User: The target is an orphan protein, or possibly one domain of it, and the binder is a nanobody, numbered sequentially along its chain.

Target: MRAWLAASLLLLLSGQVTAHQLKAAMTTVLINERTGNLELMHRFYLHDTEHAVETLIGGHADLFKHAKDRAEFAKYVNRKVALQLADKTPLKLSLVGQEVDGKFFWVYQETQIPADFSALRMQHGALRDVWADQVNMVNFEGKGKVKTLHFDGEDNWLTVHFDK

Starting nanobody: EVQLVESGGGLVQTGDSLRLSCAASGSTSTPELMAWFRQAPGKQRELVARVFIGGLTNYADFAKVRFTISRDTAKQTVYLQMSSLRPEDTAVYYCAVYVLSQEYWGQGTQVTVSS

Structure prediction before any mutation:
């Protein structure tokens, strides 16, 4: 109860003022039975993405003008995100594309929905090798209630469990 | 509540063009994804094309050359321009929208392509 009260109070105060200044990213994993795919939509702050590209490859990056720079970050994300079945069988994520929208940079991946699963293992390391305080929030949607993983600190592989 | 209204379907001849429209109403949020699907008689529903929040498009192989998807964010409307239509394009075409963690579907519009 003490940790929940402190976290709730901090979220209320910081969510209104500093949400865009945190080292954070948001990912939705849509379990889409109509397409037959797990569809991943990663949202990063654009400024963080530009800095990461410059740090990882050196030199100047321009995500508005240079498709090469956009593609480099998407490849990097593709290396830092992984999904597995509960038995650690890997799911091959295919890169669908990437784009700038306003102050955000988006990366899209997908893979076929596995037959009959009640859990997934995930690794989400994007930007966490650039900033130690980076938090990657992942919401799983389309299979019962929304489930959430938070990747921070020393987290590597985390498991999400579905009730169906 | 988001409602989707498709229009622009009809009966056309081989080689003709059609433009489908789908307007999303009842939401003030910009959809993360807008898409067109189709379902021919006796076949499974299949993706035709999708457009993401920033305008990135992705097409099924059969649609890459002849179809163009676009969106008008101000009108919350997605379009499918279909060119060089063939009899195998005959199907019910469905609009789909993903917004605020919810997926919405239209009732569909019939496209029939005669010889």
């Amino acid at each position: 109860m003490r940790a929940w009260l402190a976290a709730s109070l901090l979220l209320l105060l910081s969510g209104q003022v500093t949400a865009h200044q945190l080292k954070a990213a948001m990912t939705t994993v849509l379990i889409n039975e109509r397409t037959g795919n797990l569809e991943l939509m990663h949202r990063f702050y654009l400024h963080d993405t530009e800095h990461a590209v410059e740090t990882l490859i050196g030199g100047h990056a321009d995500l508005f003008k240079h498709a090469k720079d956009r593609a480099e970050f998407a490849k990097y994300v593709n290396r830092k995100v992984a999904l597995q079945l509960a038995d650690k069988t890997p799911l091959k994520l295919s890169l669908v594309g990437q784009e700038v929208d306003g102050k955000f940079f988006w990366v899209y991946q997908e893979t076929q929905i596995p037959a009959d699963f009640s859990a997934l293992r995930m690794q989400h390391g994007a930007l966490r090798d650039v900033w130690a305080d980076q938090v990657n929030m992942v919401n799983f949607e389309g299979k019962g209630k929304v489930k959430t993983l938070h990747f921070d600190g020393e987290d590597n592989w985390l498991t999400v469990h579905f009730d169906k | 509540e988001v409602q989707l209204v498709e229009s622009g379907g009809g009966l056309v001849q081989t080689g003709d063009s059609l433009r489908l429209s789908c307007a999303a109403s009842g939401s003030t949020s910009t959809p993360e994804l807008m898409a067109w699907f189709r379902q021919a008689p006796g076949k499974q529903r299949e993706l035709v094309a999708r457009v993401f929040i920033g305008g990135l498009t992705n097409y099924a192989d059969f649609a890459k050359v002849r179809f163009t998807i676009s969106r008008d964010t101000a009108k919350q409307t997605v379009y499918l321009q279909m060119s060089s239509l063939r009899p195998e394009d005959t199907a019910v075409y469905y609009c789909a929208v993903y917004v605020l963690s919810q997926e919405y579907w239209g009732q569909g519009t019939q496209v029939t392509v005669s010889s």

Where do they meet?

Model: Mostly on the target's strands, where hydrophobic residues such as L30, M41, V96 and Y108 lie among acidic ones such as E99, E110 and E141. Target R34 and T35 contribute from a loop. All structures and binding effects here are model predictions, not experimental findings.

User: The starting design is the first template. Binder L56, in CDR2, rests against target G97, E99 and Y108, with a backbone hydrogen bond to E99. What does L56->G do to the strength of the complex?

Model: It is predicted to weaken it greatly, and no reliable binding pose emerges. Glycine removes the packing side chain and probably loosens the backbone too.

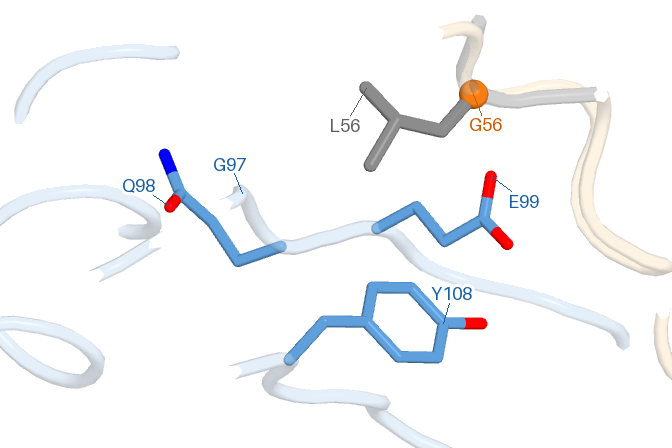
L56->G overlaid on the template's pose near target G97, E99 and Y108, with the old side chain gray, the new residue orange and the target blue. Dashes in these pictures mark polar contacts in a single prediction; the text follows the consensus of the predictions, so the two can differ.

User: Binder R50, also in CDR2, forms a salt bridge with target E110. If I introduce R50->D, does binding go down?

Model: Yes, predicted binding drops sharply, leaving the nanobody's placement uncertain. Aspartate likely turns attraction to E110 into repulsion.

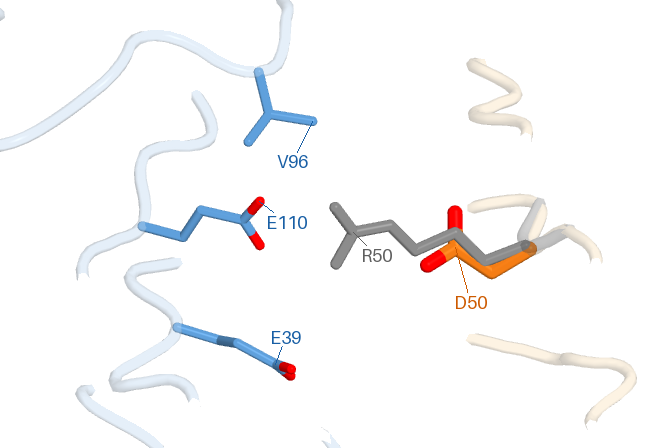
R50->D overlaid on the template's pose near target E39, V96 and E110.

User: Binder F52, in CDR2, lies against target V96 and Y108. Is binding worse or better with F52->Y?

Model: Better, in the prediction, so Y52 enters the template. It contacts target M41 and Y108. Tyrosine keeps the aromatic ring and reaches slightly farther, which may improve the fit.

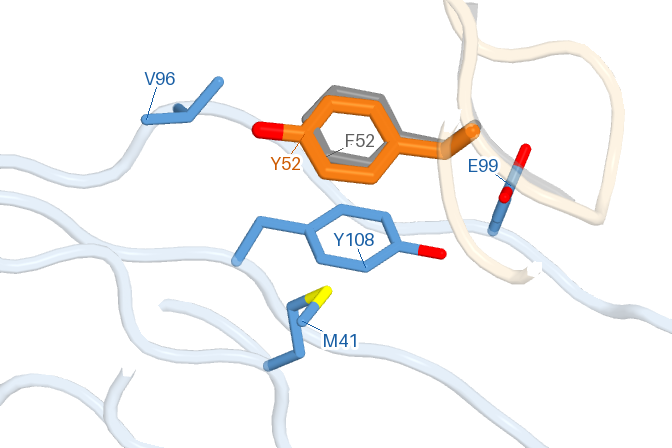
F52->Y with target M41, V96, E99 and Y108.

User: Would you expect L56->M, at the leucine touching target G97, E99 and Y108, to destabilise the complex?

Model: No, predicted stability stays about the same, and the template keeps leucine. Methionine preserves those contacts and the backbone bond, and also reaches target V96. Another sizeable hydrophobic side chain seems able to do the same job.

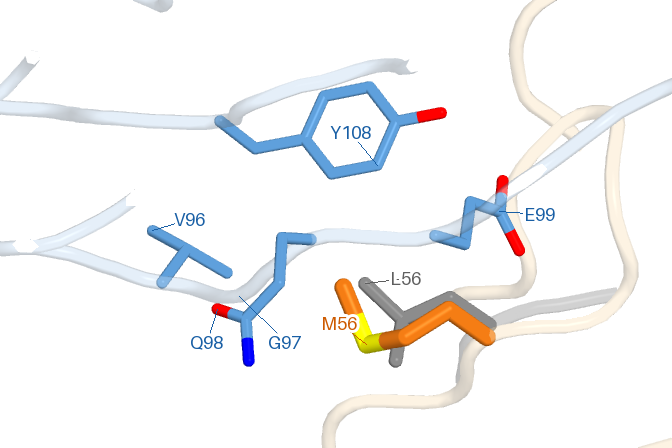
L56->M with target V96, G97, E99 and Y108.

User: Binder G54, in CDR2, hydrogen-bonds through its backbone to target E99. What does G54->D do to the complex?

Model: It weakens it severely in the model, which finds no convincing pose. Glycine allows backbone angles that other residues resist, so the loop may be strained. Nearby target acids could also repel aspartate.

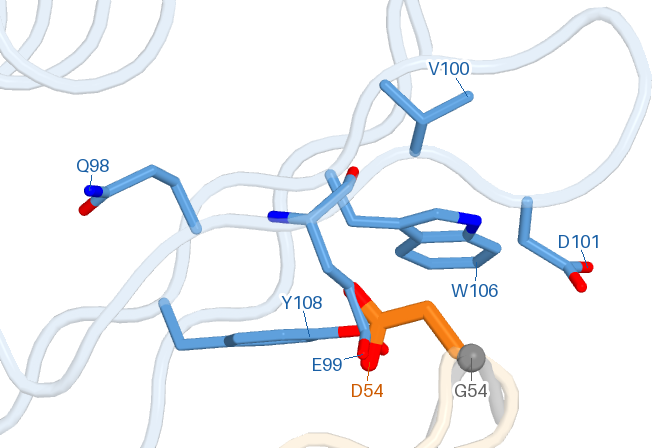
G54->D overlaid on the template's pose near target E99, D101, W106 and Y108.

User: Binder Y52 sits against target M41 and Y108. If I introduce Y52->G, does binding fall?

Model: Yes, it is predicted to fall steeply, with no dependable pose. Removing the ring probably leaves a gap over this hydrophobic patch.

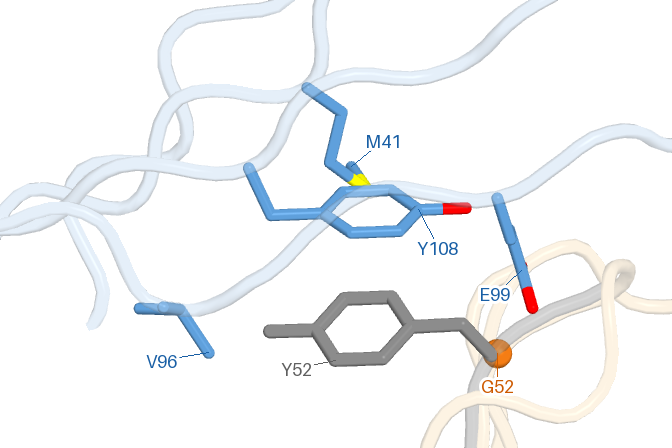
Y52->G overlaid on the template's pose near target M41, V96 and Y108.

User: Is binding worse or better with L56->R, replacing the leucine against target G97, E99 and Y108?

Model: Much worse, as modelled, and the arrangement of the complex becomes uncertain. Although E99 is acidic, this spot seems to need nonpolar packing, and partly burying a charge is costly.

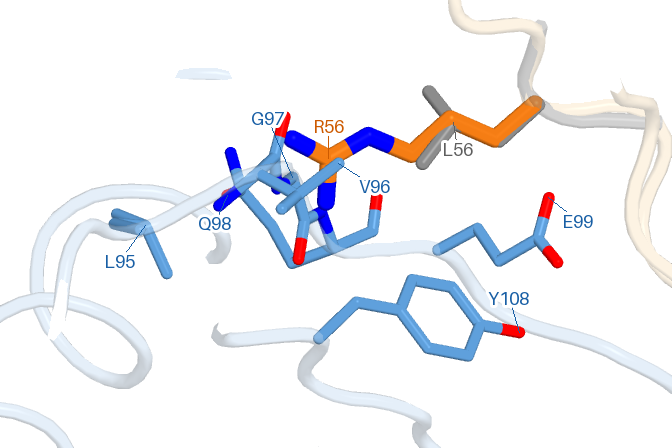
L56->R overlaid on the template's pose near target V96, G97, E99 and Y108.

User: Binder Y98, in CDR3, touches target L30 and M41 and hydrogen-bonds to E141. Would you expect Y98->E to destabilise the complex?

Model: Yes, it is likely to be heavily destabilised, and no trustworthy pose is found. Glutamate gives up the ring that covers L30 and M41, and may be repelled by E141.

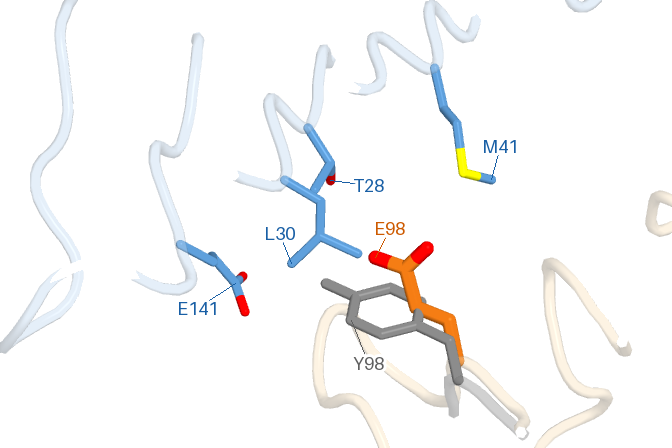
Y98->E with target T28, L30, M41 and E141.

User: What does L56->Q do to the complex, given leucine's contacts with target G97, E99 and Y108?

Model: It weakens predicted binding greatly, without a well-defined pose. Glutamine is close to methionine in size but polar, which suggests that bulk alone is not enough here.

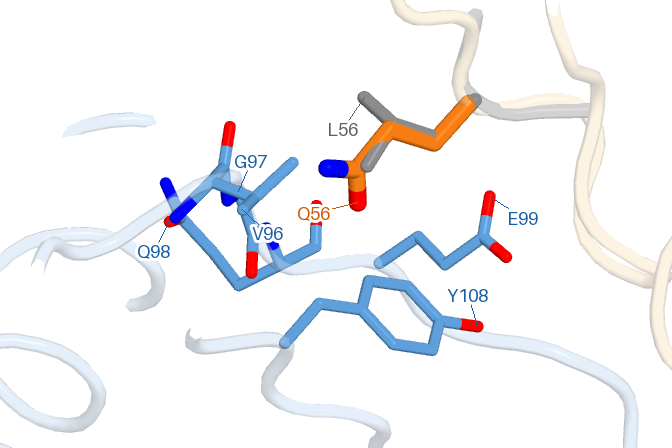
L56->Q overlaid on the template's pose near target V96, G97, E99 and Y108.

User: In the current template, binder R50 forms salt bridges with target E39 and E110. If I introduce R50->N, does binding go down?

Model: Yes, computed binding drops a long way. N50 makes no lasting contact with the target. Since a neutral residue fares badly too, arginine's charge and reach probably matter in their own right.

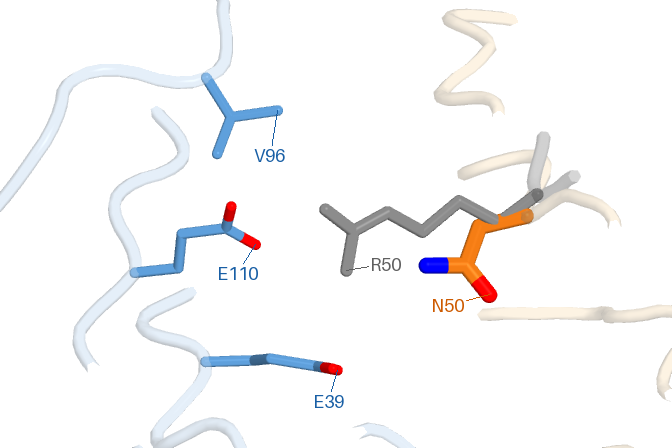
R50->N with target E39, V96 and E110.

User: Is binding worse or better with L56->A, where leucine meets target G97, E99 and Y108?

Model: Far worse, by prediction, and the model cannot place the nanobody with confidence. Alanine is nonpolar but probably too short to fill the space. Together, the changes here point to a need for both size and hydrophobicity.

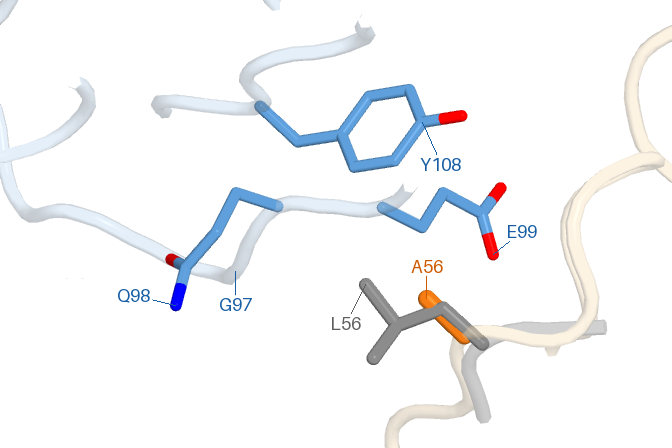
L56->A overlaid on the template's pose near target G97, E99 and Y108.

User: Would you expect G54->T, at the glycine whose backbone bonds to target E99, to destabilise the complex?

Model: Yes, strong destabilisation is predicted, and the pose is unresolved. Threonine is uncharged, so crowding or backbone strain from its branched side chain is the likelier cause.

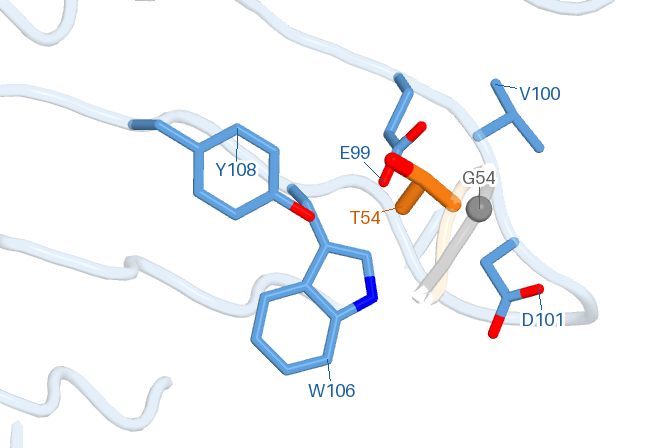
G54->T overlaid on the template's pose near target E99, V100, D101 and W106.

User: What does G54->R do to the complex, at that same backbone link to target E99?

Model: It weakens it greatly in the prediction. Yet R54 keeps the backbone bond, lies against target E99 and D101, and forms a salt bridge with D101. These contacts do not explain the loss. With acidic, neutral and basic replacements all faring badly, the loop probably depends on glycine's conformational freedom.

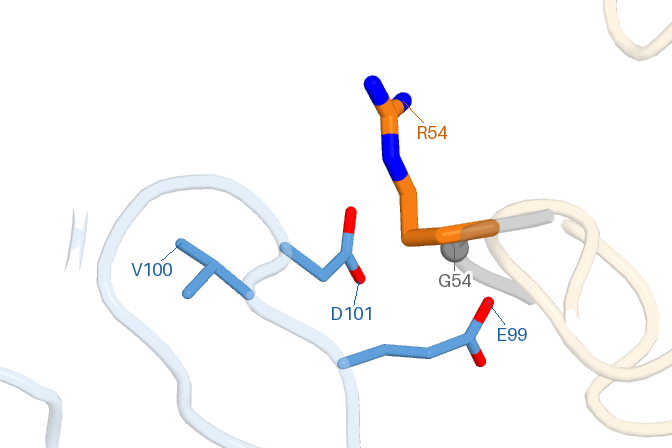
G54->R with target E99, V100 and D101.

User: Binder Y98 covers target L30 and M41 and hydrogen-bonds to E141. If I introduce Y98->W, does binding go down?

Model: No, predicted binding goes up, and W98 joins the template. It lies against target L30, N32 and R34, giving up M41 and the hydrogen bond, while binder S101 now rests against E141. The broader ring plausibly covers enough surface to outweigh those losses.

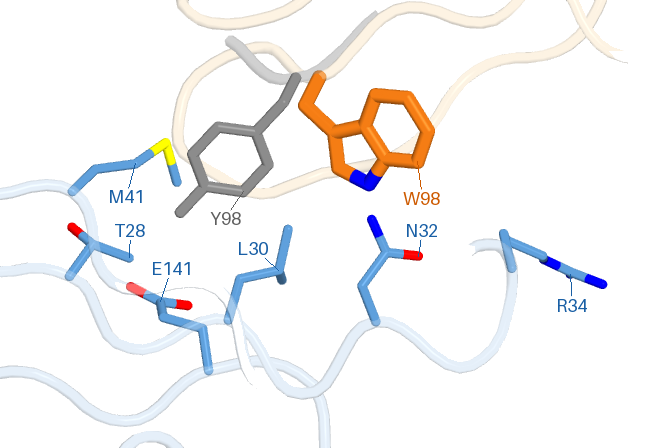
Y98->W with target L30, N32, R34, M41 and E141.

User: Is binding worse or better with S101->Y, replacing that CDR3 serine beside target E141?

Model: Better, as modelled, and the template takes on Y101. It hydrogen-bonds to target T28 and nestles against T28, M41 and E141. Tyrosine likely fills space that serine cannot reach, including the M41 surface vacated by the previous step.

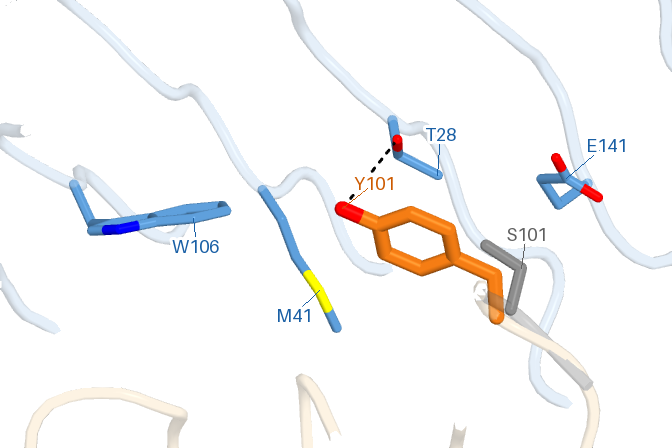
S101->Y with target T28, M41, W106 and E141.

User: Binder Y52 now contacts target V96 and Y108. Would you expect Y52->F to destabilise the complex?

Model: Yes, it is predicted to be less stable, so tyrosine stays. F52 touches the same residues, so the contacts leave the difference unexplained, but the result agrees with the earlier preference for tyrosine.

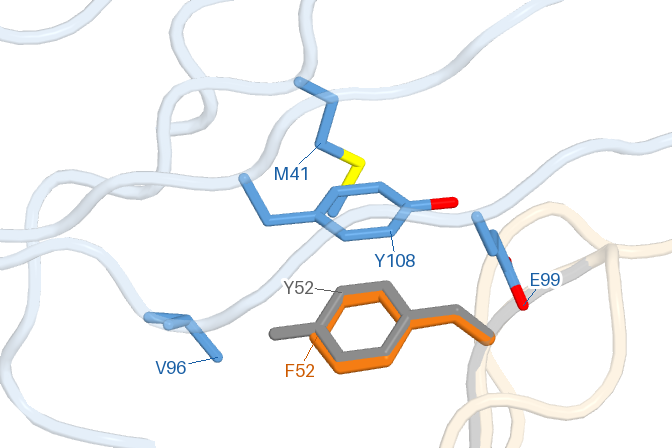
Y52->F with target M41, V96 and Y108.

User: Binder Q102, in CDR3, only grazes target E141. What does Q102->R do to the strength of the complex?

Model: Nothing notable in the prediction, and the template keeps glutamine. R102 makes no persistent target contact, suggesting that this position lies too far toward the edge for its charge to help.

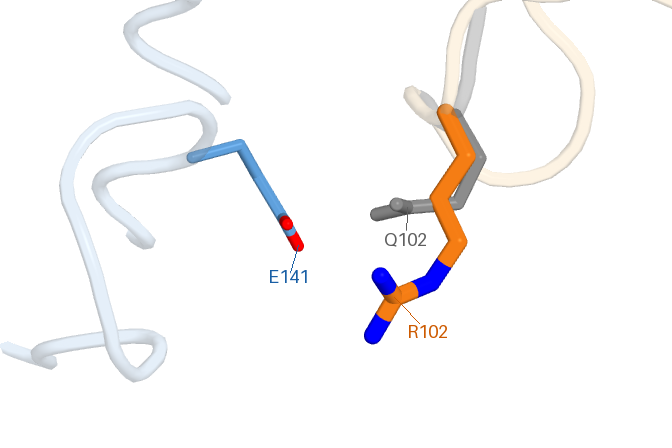
Q102->R with target E141.

User: Which design comes out best overall?

Model: The one carrying F52->Y + Y98->W + S101->Y. It is predicted to bind far better than the start, with a confidently modelled interface.

Final nanobody: EVQLVESGGGLVQTGDSLRLSCAASGSTSTPELMAWFRQAPGKQRELVARVYIGGLTNYADFAKVRFTISRDTAKQTVYLQMSSLRPEDTAVYYCAVWVLYQEYWGQGTQVTVSS

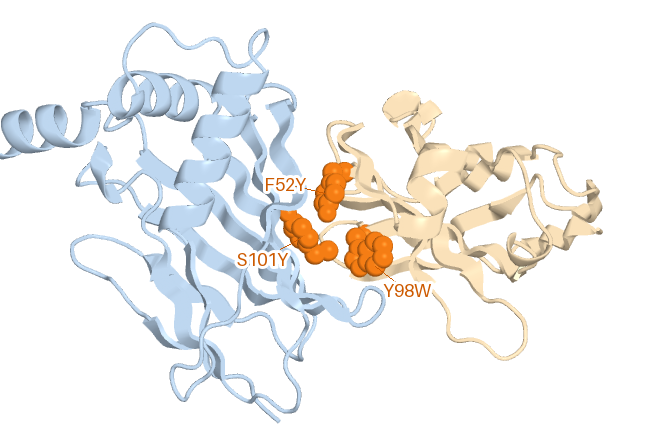
The whole final complex, with the target pale blue, the binder pale orange and the side chains that differ from the start as orange spheres.

User: What does this target want from a binder?

Model: In CDR2, the predictions favor arginine at 50 to pair with target E39 and E110, and an aromatic ring at 52, preferably tyrosine, against target V96 and Y108. They favor glycine at 54, bonding through its backbone to target E99, and a sizeable hydrophobic residue at 56, either leucine or methionine.

In CDR3, they favor large aromatics: tryptophan at 98 over target L30, N32 and R34, and tyrosine at 101 over target T28, M41 and E141. Binder F37, I53, G55, N58, E103 and W105 also make contact, but no step tests them.

The predictions argue against losing the long, positive side chain at binder position 50, stripping the ring from 52 or 98, adding a side chain at 54, or making 56 small or polar. An acidic neighbour on the target is not reason enough to add arginine, which brings no predicted gain at 54, 56 or 102.